# Nanobody substitutions at a helix and strand of a Bacillota hydrolase

A tyrosine projects from a helix beside a β-strand of the target, an alpha/beta hydrolase from Bacillota (possibly a single domain of it). The binder is a 121-residue nanobody. All structures and effects on binding described here are computed, not measured.

Target sequence: MKTTKFYLAKIPVIIWSVESDKVFIYVHGKMSNKESAKLFASIAQSRGYQTISFDLPEHGERKDENYRCNVFNGVFDLRQISAYALANWKTVSLYACSLGAYFSLQAYKDCINCRYGISYQKYV

Starting nanobody: QVQLVESGGGLVQAGGSLRLSCAASGFTISKSPVWWYRQAPGKEREWVAAILRRGDRTWYADSVKGRFTISRDNAKNTVYLQMNSLKPEDTAVYYCNVLKRETSDYVRQYWGQGTQVTVSA

Here is the predicted structure of the unmutated complex.
Amino acid sequence: MKTTKFYLAKIPVIIWSVESDKVFIYVHGKMSNKESAKLFASIAQSRGYQTISFDLPEHGERKDENYRCNVFNGVFDLRQISAYALANWKTVSLYACSLGAYFSLQAYKDCINCRYGISYQKYV
Amino acid sequence: QVQLVESGGGLVQAGGSLRLSCAASGFTISKSPVWWYRQAPGKEREWVAAILRRGDRTWYADSVKGRFTISRDNAKNTVYLQMNSLKPEDTAVYYCNVLKRETSDYVRQYWGQGTQVTVSA
């Protein structure tokens, strides 16, 4: 599966799959990282979606940062990833796990139904 | 050098109107998505509105939908936020934000310094 890695500011990012007009934002849970999106990304690819995943604060490549994994930092980072996704894809959906679901609910608490053009899919 | 400058803020009575501007220099804003954010004292910075490069699609927070309109003037390299029917809860510093790819490995976000909007009862 094709992958593209880059940094959005300080946020390590993976874009999975061949180019498409549709993307899922994958938000990992605690004790996880952006690479955990691999299985989800293969399923999303079969349905014509790319996937964008990133490391939450204190996770993956960010374990040495002085940037705590709290609701303020997690929500701020997710909003920046969302801004990037909305700029680069026509259709943006979100898939979130555990801790990532909590940050996603806080980030989109009044607008889950695509008010920002983002469809929300919670995973518990 | 990339720079964003917000202007057009001020003091206005509830029910009034203001138009904010986000003027860009050092790159062409017309093909870039632009976001307006706001931050009230003691609050988080929150999304307000966005204008996307493809088809000039727009998005609004529920709290401002129907009252605020985002637009773009490509000749002036500027994005506008028209704010109508202003309420005291719209009081905040308003920022514009742009994401720009610097290299294949790095996308940088740029913020303006902000413009103060104060809505009196």
């Amino acid at each position: 599966m094709k992958t593209t890695k880059f940094y959005l500011a300080k946020i390590p990012v993976i874009i999975w799959s061949v180019e498409s007009d549709k993307v899922f934002i994958y938000v990992h849970g605690k004790m996880s990282n952006k690479e955990s999106a691999k299985l989800f990304a293969s399923i999303a690819q079969s349905r014509g979606y790319q996937t964008i995943s990133f490391d939450l604060p204190e996770h993956g490549e960010r374990k040495d940062e002085n940037y705590r994994c709290n609701v303020f930092n997690g929500v701020f980072d997710l909003r920046q990833i969302s801004a990037y996704a909305l700029a680069n894809w026509k259709t943006v959906s979100l898939y979130a796990c555990s801790l990532g679901a909590y940050f996603s609910l806080q980030a989109y608490k009044d607008c889950i139904n695509c008010r920002y053009g983002i469809s929300y899919q919670k995973y518990v | 050098q990339v720079q964003l400058v917000e202007s057009g803020g001020g003091l206005v009575q509830a029910g009034g109107s203001l138009r904010l501007s986000c003027a860009a220099s050092g790159f062409t804003i017309s093909k870039s998505p632009v976001w307006w954010y706001r931050q009230a004292p003691g609050k988080e910075r929150e999304w307000v509105a966005a204008i996307l490069r493809r088809g000039d699609r727009t998005w609004y927070a529920d709290s401002v939908k129907g009252r605020f309109t985002i637009s773009r003037d490509n000749a002036k390299n500027t994005v506008y936020l028209q704010m109508n029917s202003l309420k005291p809860e719209d009081t905040a510093v308003y920022y514009c934000n742009v994401l720009k790819r610097e290299t294949s490995d790095y996308v940088r976000q740029y913020w303006g310094q902000g413009t103060q909007v104060t809505v009196s009862a």

Numbering runs sequentially along each chain and follows no antibody scheme. The tyrosine is target Y84. In the starting model, CDR3 lies against it and pairs with the strand around target Y7, while framework residues cover the helix. Substitutions always refer to the binder, and each mutant is built on and compared with the running best, initially the starting nanobody.

## 1. P33L, W59M and Y106K

For the P33L/W59M/Y106K mutant, binding probably deteriorates sharply. Originally, CDR1 P33 rests on target A87, CDR2 W59 on target Y116, and CDR3 Y106 on target Y7 and A9. The mutant cannot be placed reliably. Losing two aromatic faces may be costly, but the three effects cannot be separated.

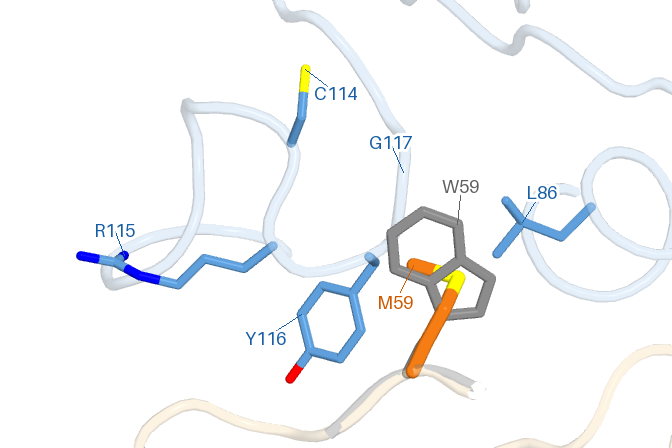
W59M, overlaid on the earlier pose near target L86 and Y116, with the old side chain gray, the new one orange and target residues blue. The close-ups each come from a single predicted structure, whose polar contacts are dashed; some don't hold up in repeat predictions, and the text doesn't count them.

## 2. P33G, R53Y and L99S

With P33G, R53Y and L99S, predicted binding goes down, and the docking becomes uncertain. P33 and, marginally, CDR2 R53 contact target A87, while CDR3 L99 sits among target L8, A83 and Y84. A small polar serine would fill that hydrophobic space poorly, though it is not tested alone.

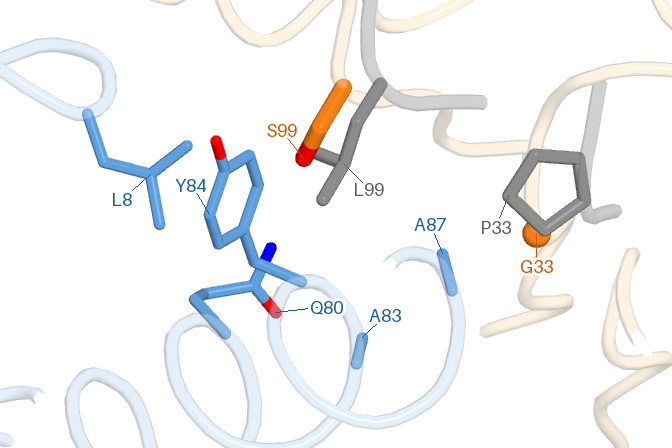
L99S and P33G with target L8, A83, Y84 and A87.

## 3. V107L

The V107L mutant shows much poorer predicted binding. In CDR3, V107 nestles against target F6, L8 and Y84 and forms backbone hydrogen bonds with target Y7 and A9. Leucine yields no dependable arrangement, perhaps because it is longer and lacks the β-branching that favors a strand.

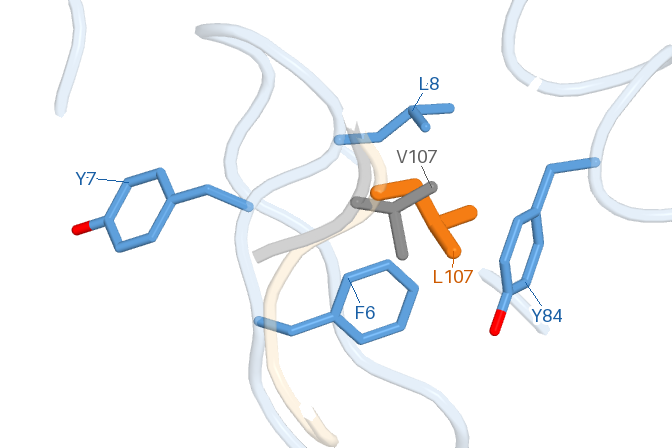
V107L, overlaid on the earlier pose beside target F6, L8 and Y84.

## 4. R101L

Introducing R101L greatly lowers the predicted affinity. R101 in CDR3 hydrogen-bonds to target Y84. Leucine has no polar group to replace that bond, which may explain why the modelled complex becomes unreliable.

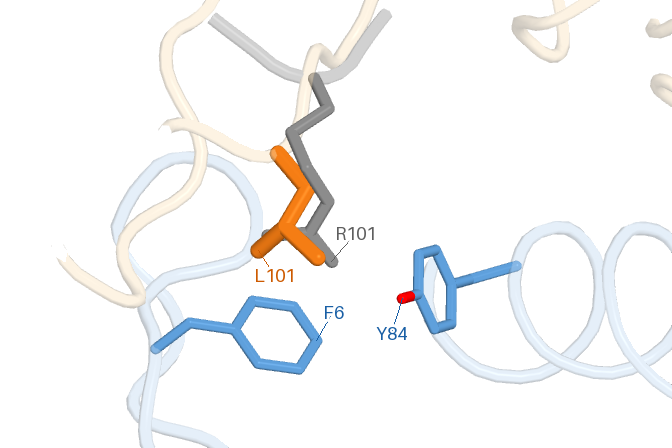
R101L with target F6 and Y84.

## 5. D105G

The binder is changed by D105G, and a severe impairment of binding is predicted. D105 in CDR3 pairs with target Y7, backbone to backbone. Glycine could make the same bond, yet no clear binding mode emerges. Its flexibility may loosen the paired segment.

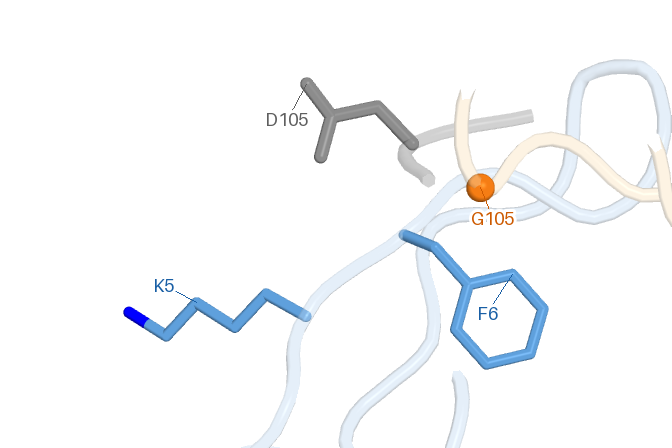
D105G, overlaid on the earlier pose near target K5 and F6.

## 6. Y106N

For the Y106N mutant, binding is expected to deteriorate markedly. The Y106 ring lies against target Y7 and A9, whereas the mutant's position is unresolved. A short polar amide is probably a poor replacement for that broad surface.

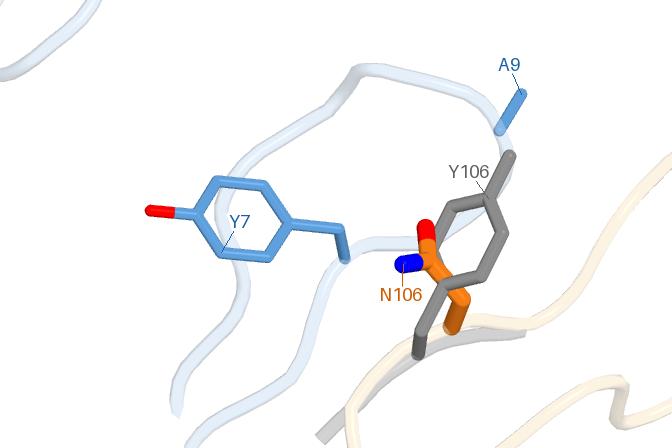
Y106N with target Y7 and A9.

## 7. L52T

With L52T, computed binding drops steeply. L52 in CDR2 only grazes target L86, so its contacts hardly explain why the mutant cannot be docked with confidence. Threonine may offer too little hydrophobic surface or disturb the loop.

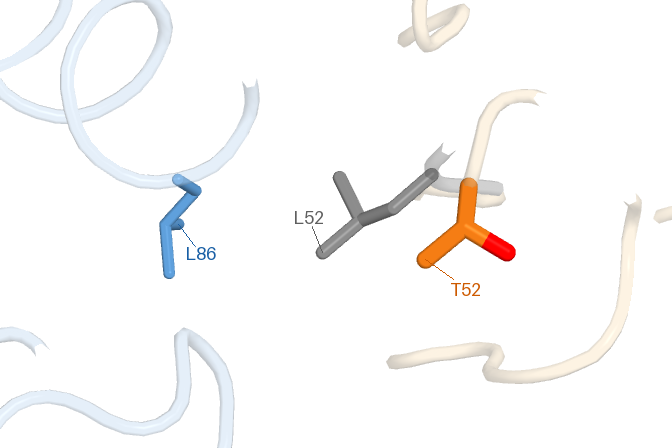
L52T beside target L86.

## 8. L52P, L99R and D105E

The L52P/L99R/D105E mutant shows far poorer predicted binding and no trustworthy placement. Proline constrains the backbone near target L86, arginine brings charge to the position facing target L8, A83 and Y84, and glutamate lengthens the residue paired with target Y7. Any of them could contribute.

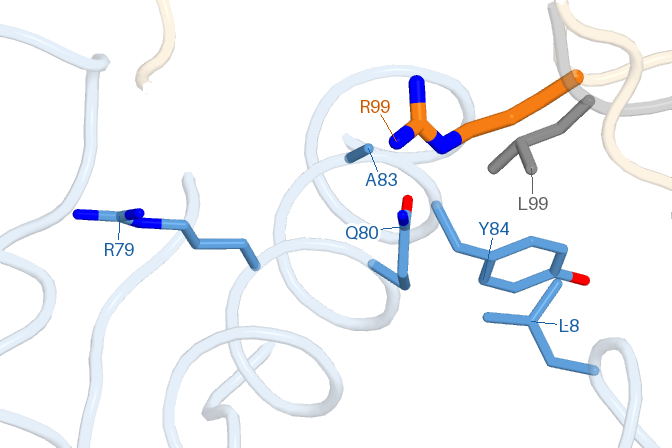
L99R, overlaid on the earlier pose among target L8, Q80, A83 and Y84.

## 9. R53H, S104I and D105R

Introducing R53H, S104I and D105R raises the predicted affinity. H53 gives up the arginine's faint contact with target A87. In CDR3, I104 brushes target K5 and F6, where serine brushed only F6. R105 retains the backbone bond to target Y7 despite the charge reversal, as suits a bond that needs no particular side chain. Elsewhere, binder Q109 shifts its packing from target Q80 to A9, which binder Y106 leaves. These small changes do not clearly explain the gain or single out a substitution. The mutant becomes the running best.

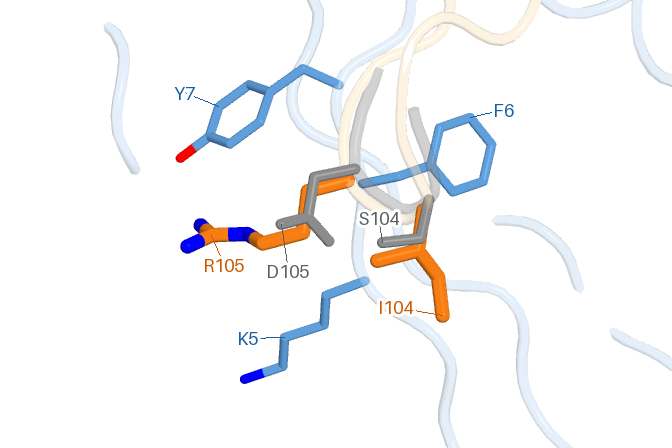
D105R and S104I along target K5, F6 and Y7.

## 10. W35M, R57E and R105I

The binder is changed by W35M, R57E and R105I, and what follows is a large predicted impairment. In the running best, CDR1 W35 covers target A83 and A87, CDR2 R57 lies along target K90 and hydrogen-bonds to its backbone, and R105 pairs with target Y7. The mutant has no well-defined fit. Methionine covers less surface and glutamate cannot donate arginine's bond, but neither effect is isolated.

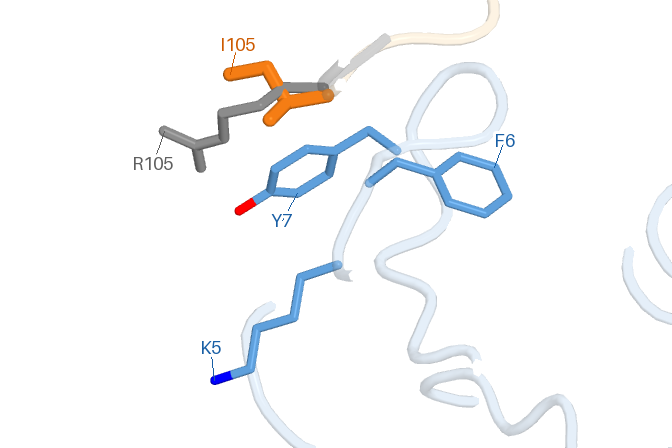
R105I along target K5, F6 and Y7.

## 11. P33G

For the P33G mutant, binding probably improves. Proline rested on target A87, whereas glycine makes no lasting contact. Binder Y106 regains target A9, and binder Q109 again lies against target Q80, so removing the ring may let the nanobody settle more closely elsewhere. This suggests that the loss in mutant 2 came from its other substitutions, although the background differs. P33G joins the running best.

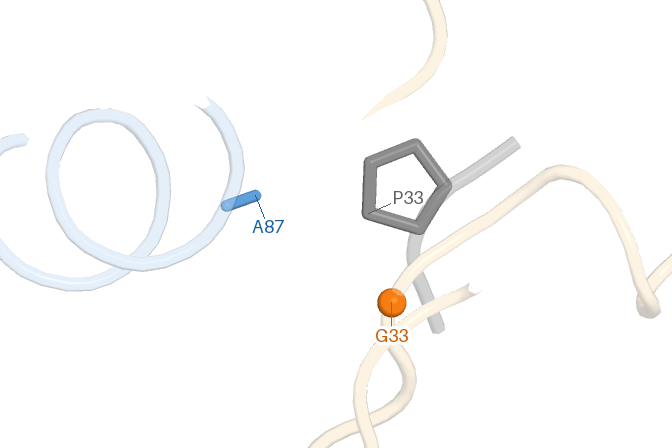
P33G beside target A87.

## 12. L52A

With L52A, predicted binding falls a long way. L52 now sits firmly against target L86, which alanine scarcely reaches. Binder R54 gains a hydrogen bond to the backbone of target N88, but binder Q109 loses its packing against target Q80. Together with L52T, this suggests that position 52 needs hydrophobic bulk.

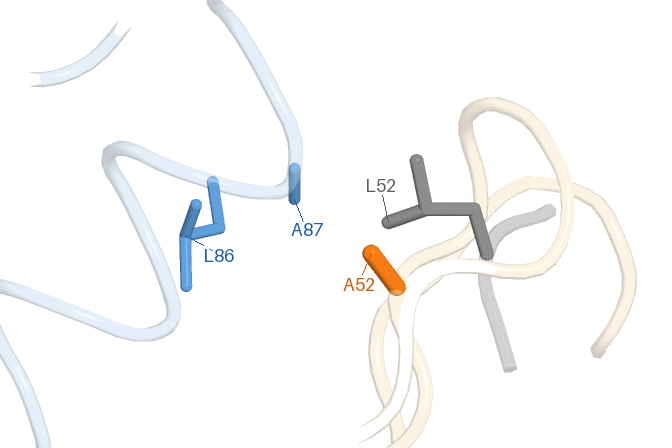
L52A with target L86 and A87.

## 13. L99K, I104L and R105M

The L99K/I104L/R105M mutant shows much weaker computed binding and an uncertain orientation. L99 is surrounded by target L8, Q80, A83 and Y84, I104 skims target F6, and R105 pairs with target Y7. Burying a lysine is a plausible cause. Serine and arginine at 99 also accompany predicted losses, but always with other substitutions.

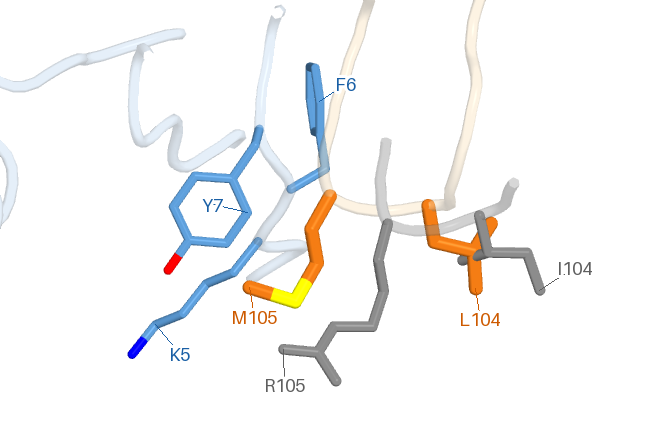
R105M and I104L, overlaid on the earlier pose along target K5, F6 and Y7.

## 14. R101Y

Introducing R101Y lowers the predicted affinity substantially, leaving no credible model of the complex. Unlike leucine, tyrosine could in principle hydrogen-bond to target Y84. Hydrogen-bonding capacity alone therefore seems insufficient, and arginine's flexible reach or charge may matter.

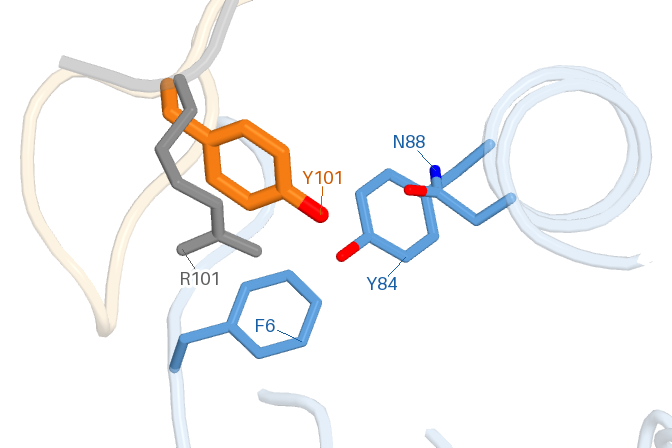
R101Y, overlaid on the earlier pose near target F6, Y84 and N88.

## 15. V107A

The binder is changed by V107A, and binding is predicted to suffer heavily. Alanine would leave space against target F6, L8 and Y84, and the pairing with target Y7 and A9 can no longer be modelled reliably. Since both larger and smaller side chains fare badly, this site appears closely matched to valine.

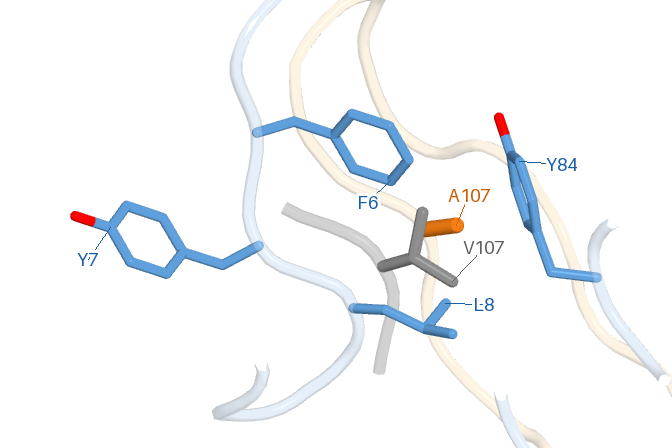
V107A with target F6, L8 and Y84.

## 16. R57Y

For the R57Y mutant, binding probably deteriorates greatly. R57 has only glancing contact with target W89 and K90 in the running best, which does not account for the mutant's doubtful placement. Its earlier bond to the K90 backbone hints at a role that a rigid ring fills poorly.

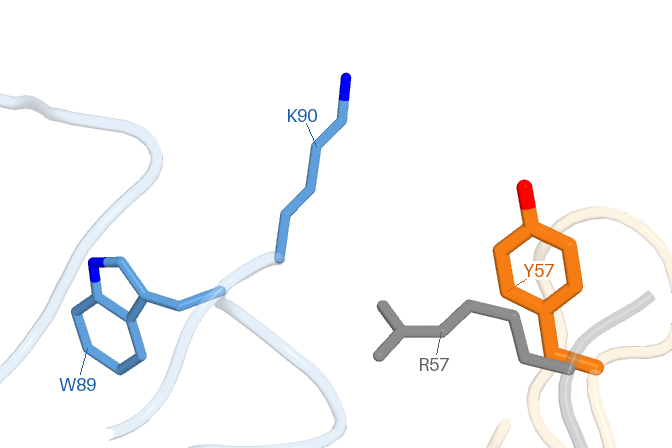
R57Y, overlaid on the earlier pose near target W89 and K90.

## 17. Q109S

With Q109S, predicted binding goes up. In CDR3, Q109 lies against target A9 and Q80 and hydrogen-bonds to the latter. Serine sheds the packing but keeps the bond, and framework S63 gains a hydrogen bond to target D110. The shorter side chain may allow a better overall seating. This mutant becomes the running best.

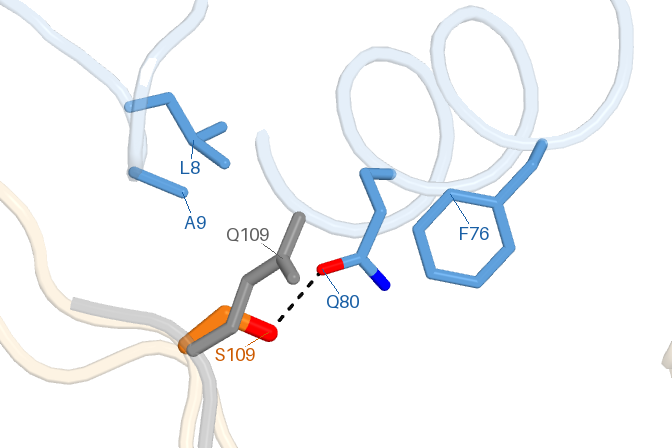
Q109S with target A9, F76 and Q80.

## The final design

The best design overall carries P33G, R53H, S104I, D105R and Q109S. Its predicted binding is far better than that of the starting nanobody, and its interface is modelled with confidence.

Final nanobody: QVQLVESGGGLVQAGGSLRLSCAASGFTISKSGVWWYRQAPGKEREWVAAILHRGDRTWYADSVKGRFTISRDNAKNTVYLQMNSLKPEDTAVYYCNVLKRETIRYVRSYWGQGTQVTVSA

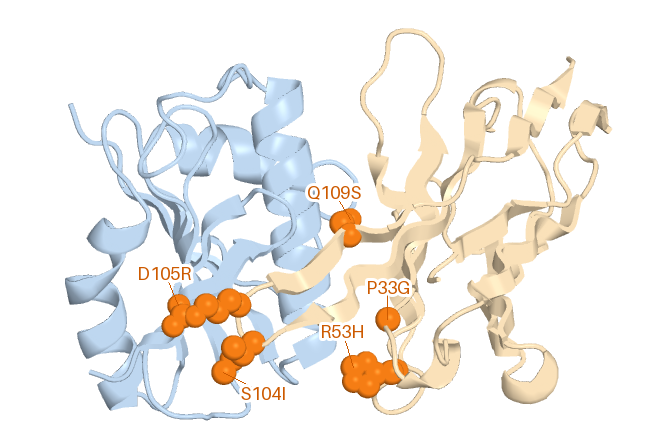
The final complex, with the target pale blue, the binder pale orange and side chains that differ from the start as orange spheres.

## What the target favors

The predictions favor a CDR3 that pairs with the backbone of target Y7 and A9 and fills the space between that strand and target Y84. Binder position 107 prefers valine, 106 an aromatic ring, and 101 an arginine bonded to Y84. Leucine suits 99, though the evidence comes only from combined substitutions. Position 105 accommodates either charge in the backgrounds tested, but glycine is disfavored.

Around this core, the models favor leucine at binder 52 against target L86, arginine at 57 near target K90, glycine at 33, and a small hydrogen-bonding side chain at 109 facing target Q80. In the final model, binder W35, W47, W59 and W111 supply broad packing surfaces, binder E44 forms salt bridges with target R79 and K109, and binder Y37 and N97 also bond to Q80. None of these is tested individually.

The predictions argue against resizing residue 107, replacing either arginine at 57 or 101 with tyrosine, and putting small or polar side chains at the hydrophobic contacts. The positions where trimming alone helps in these models are 33 and 109.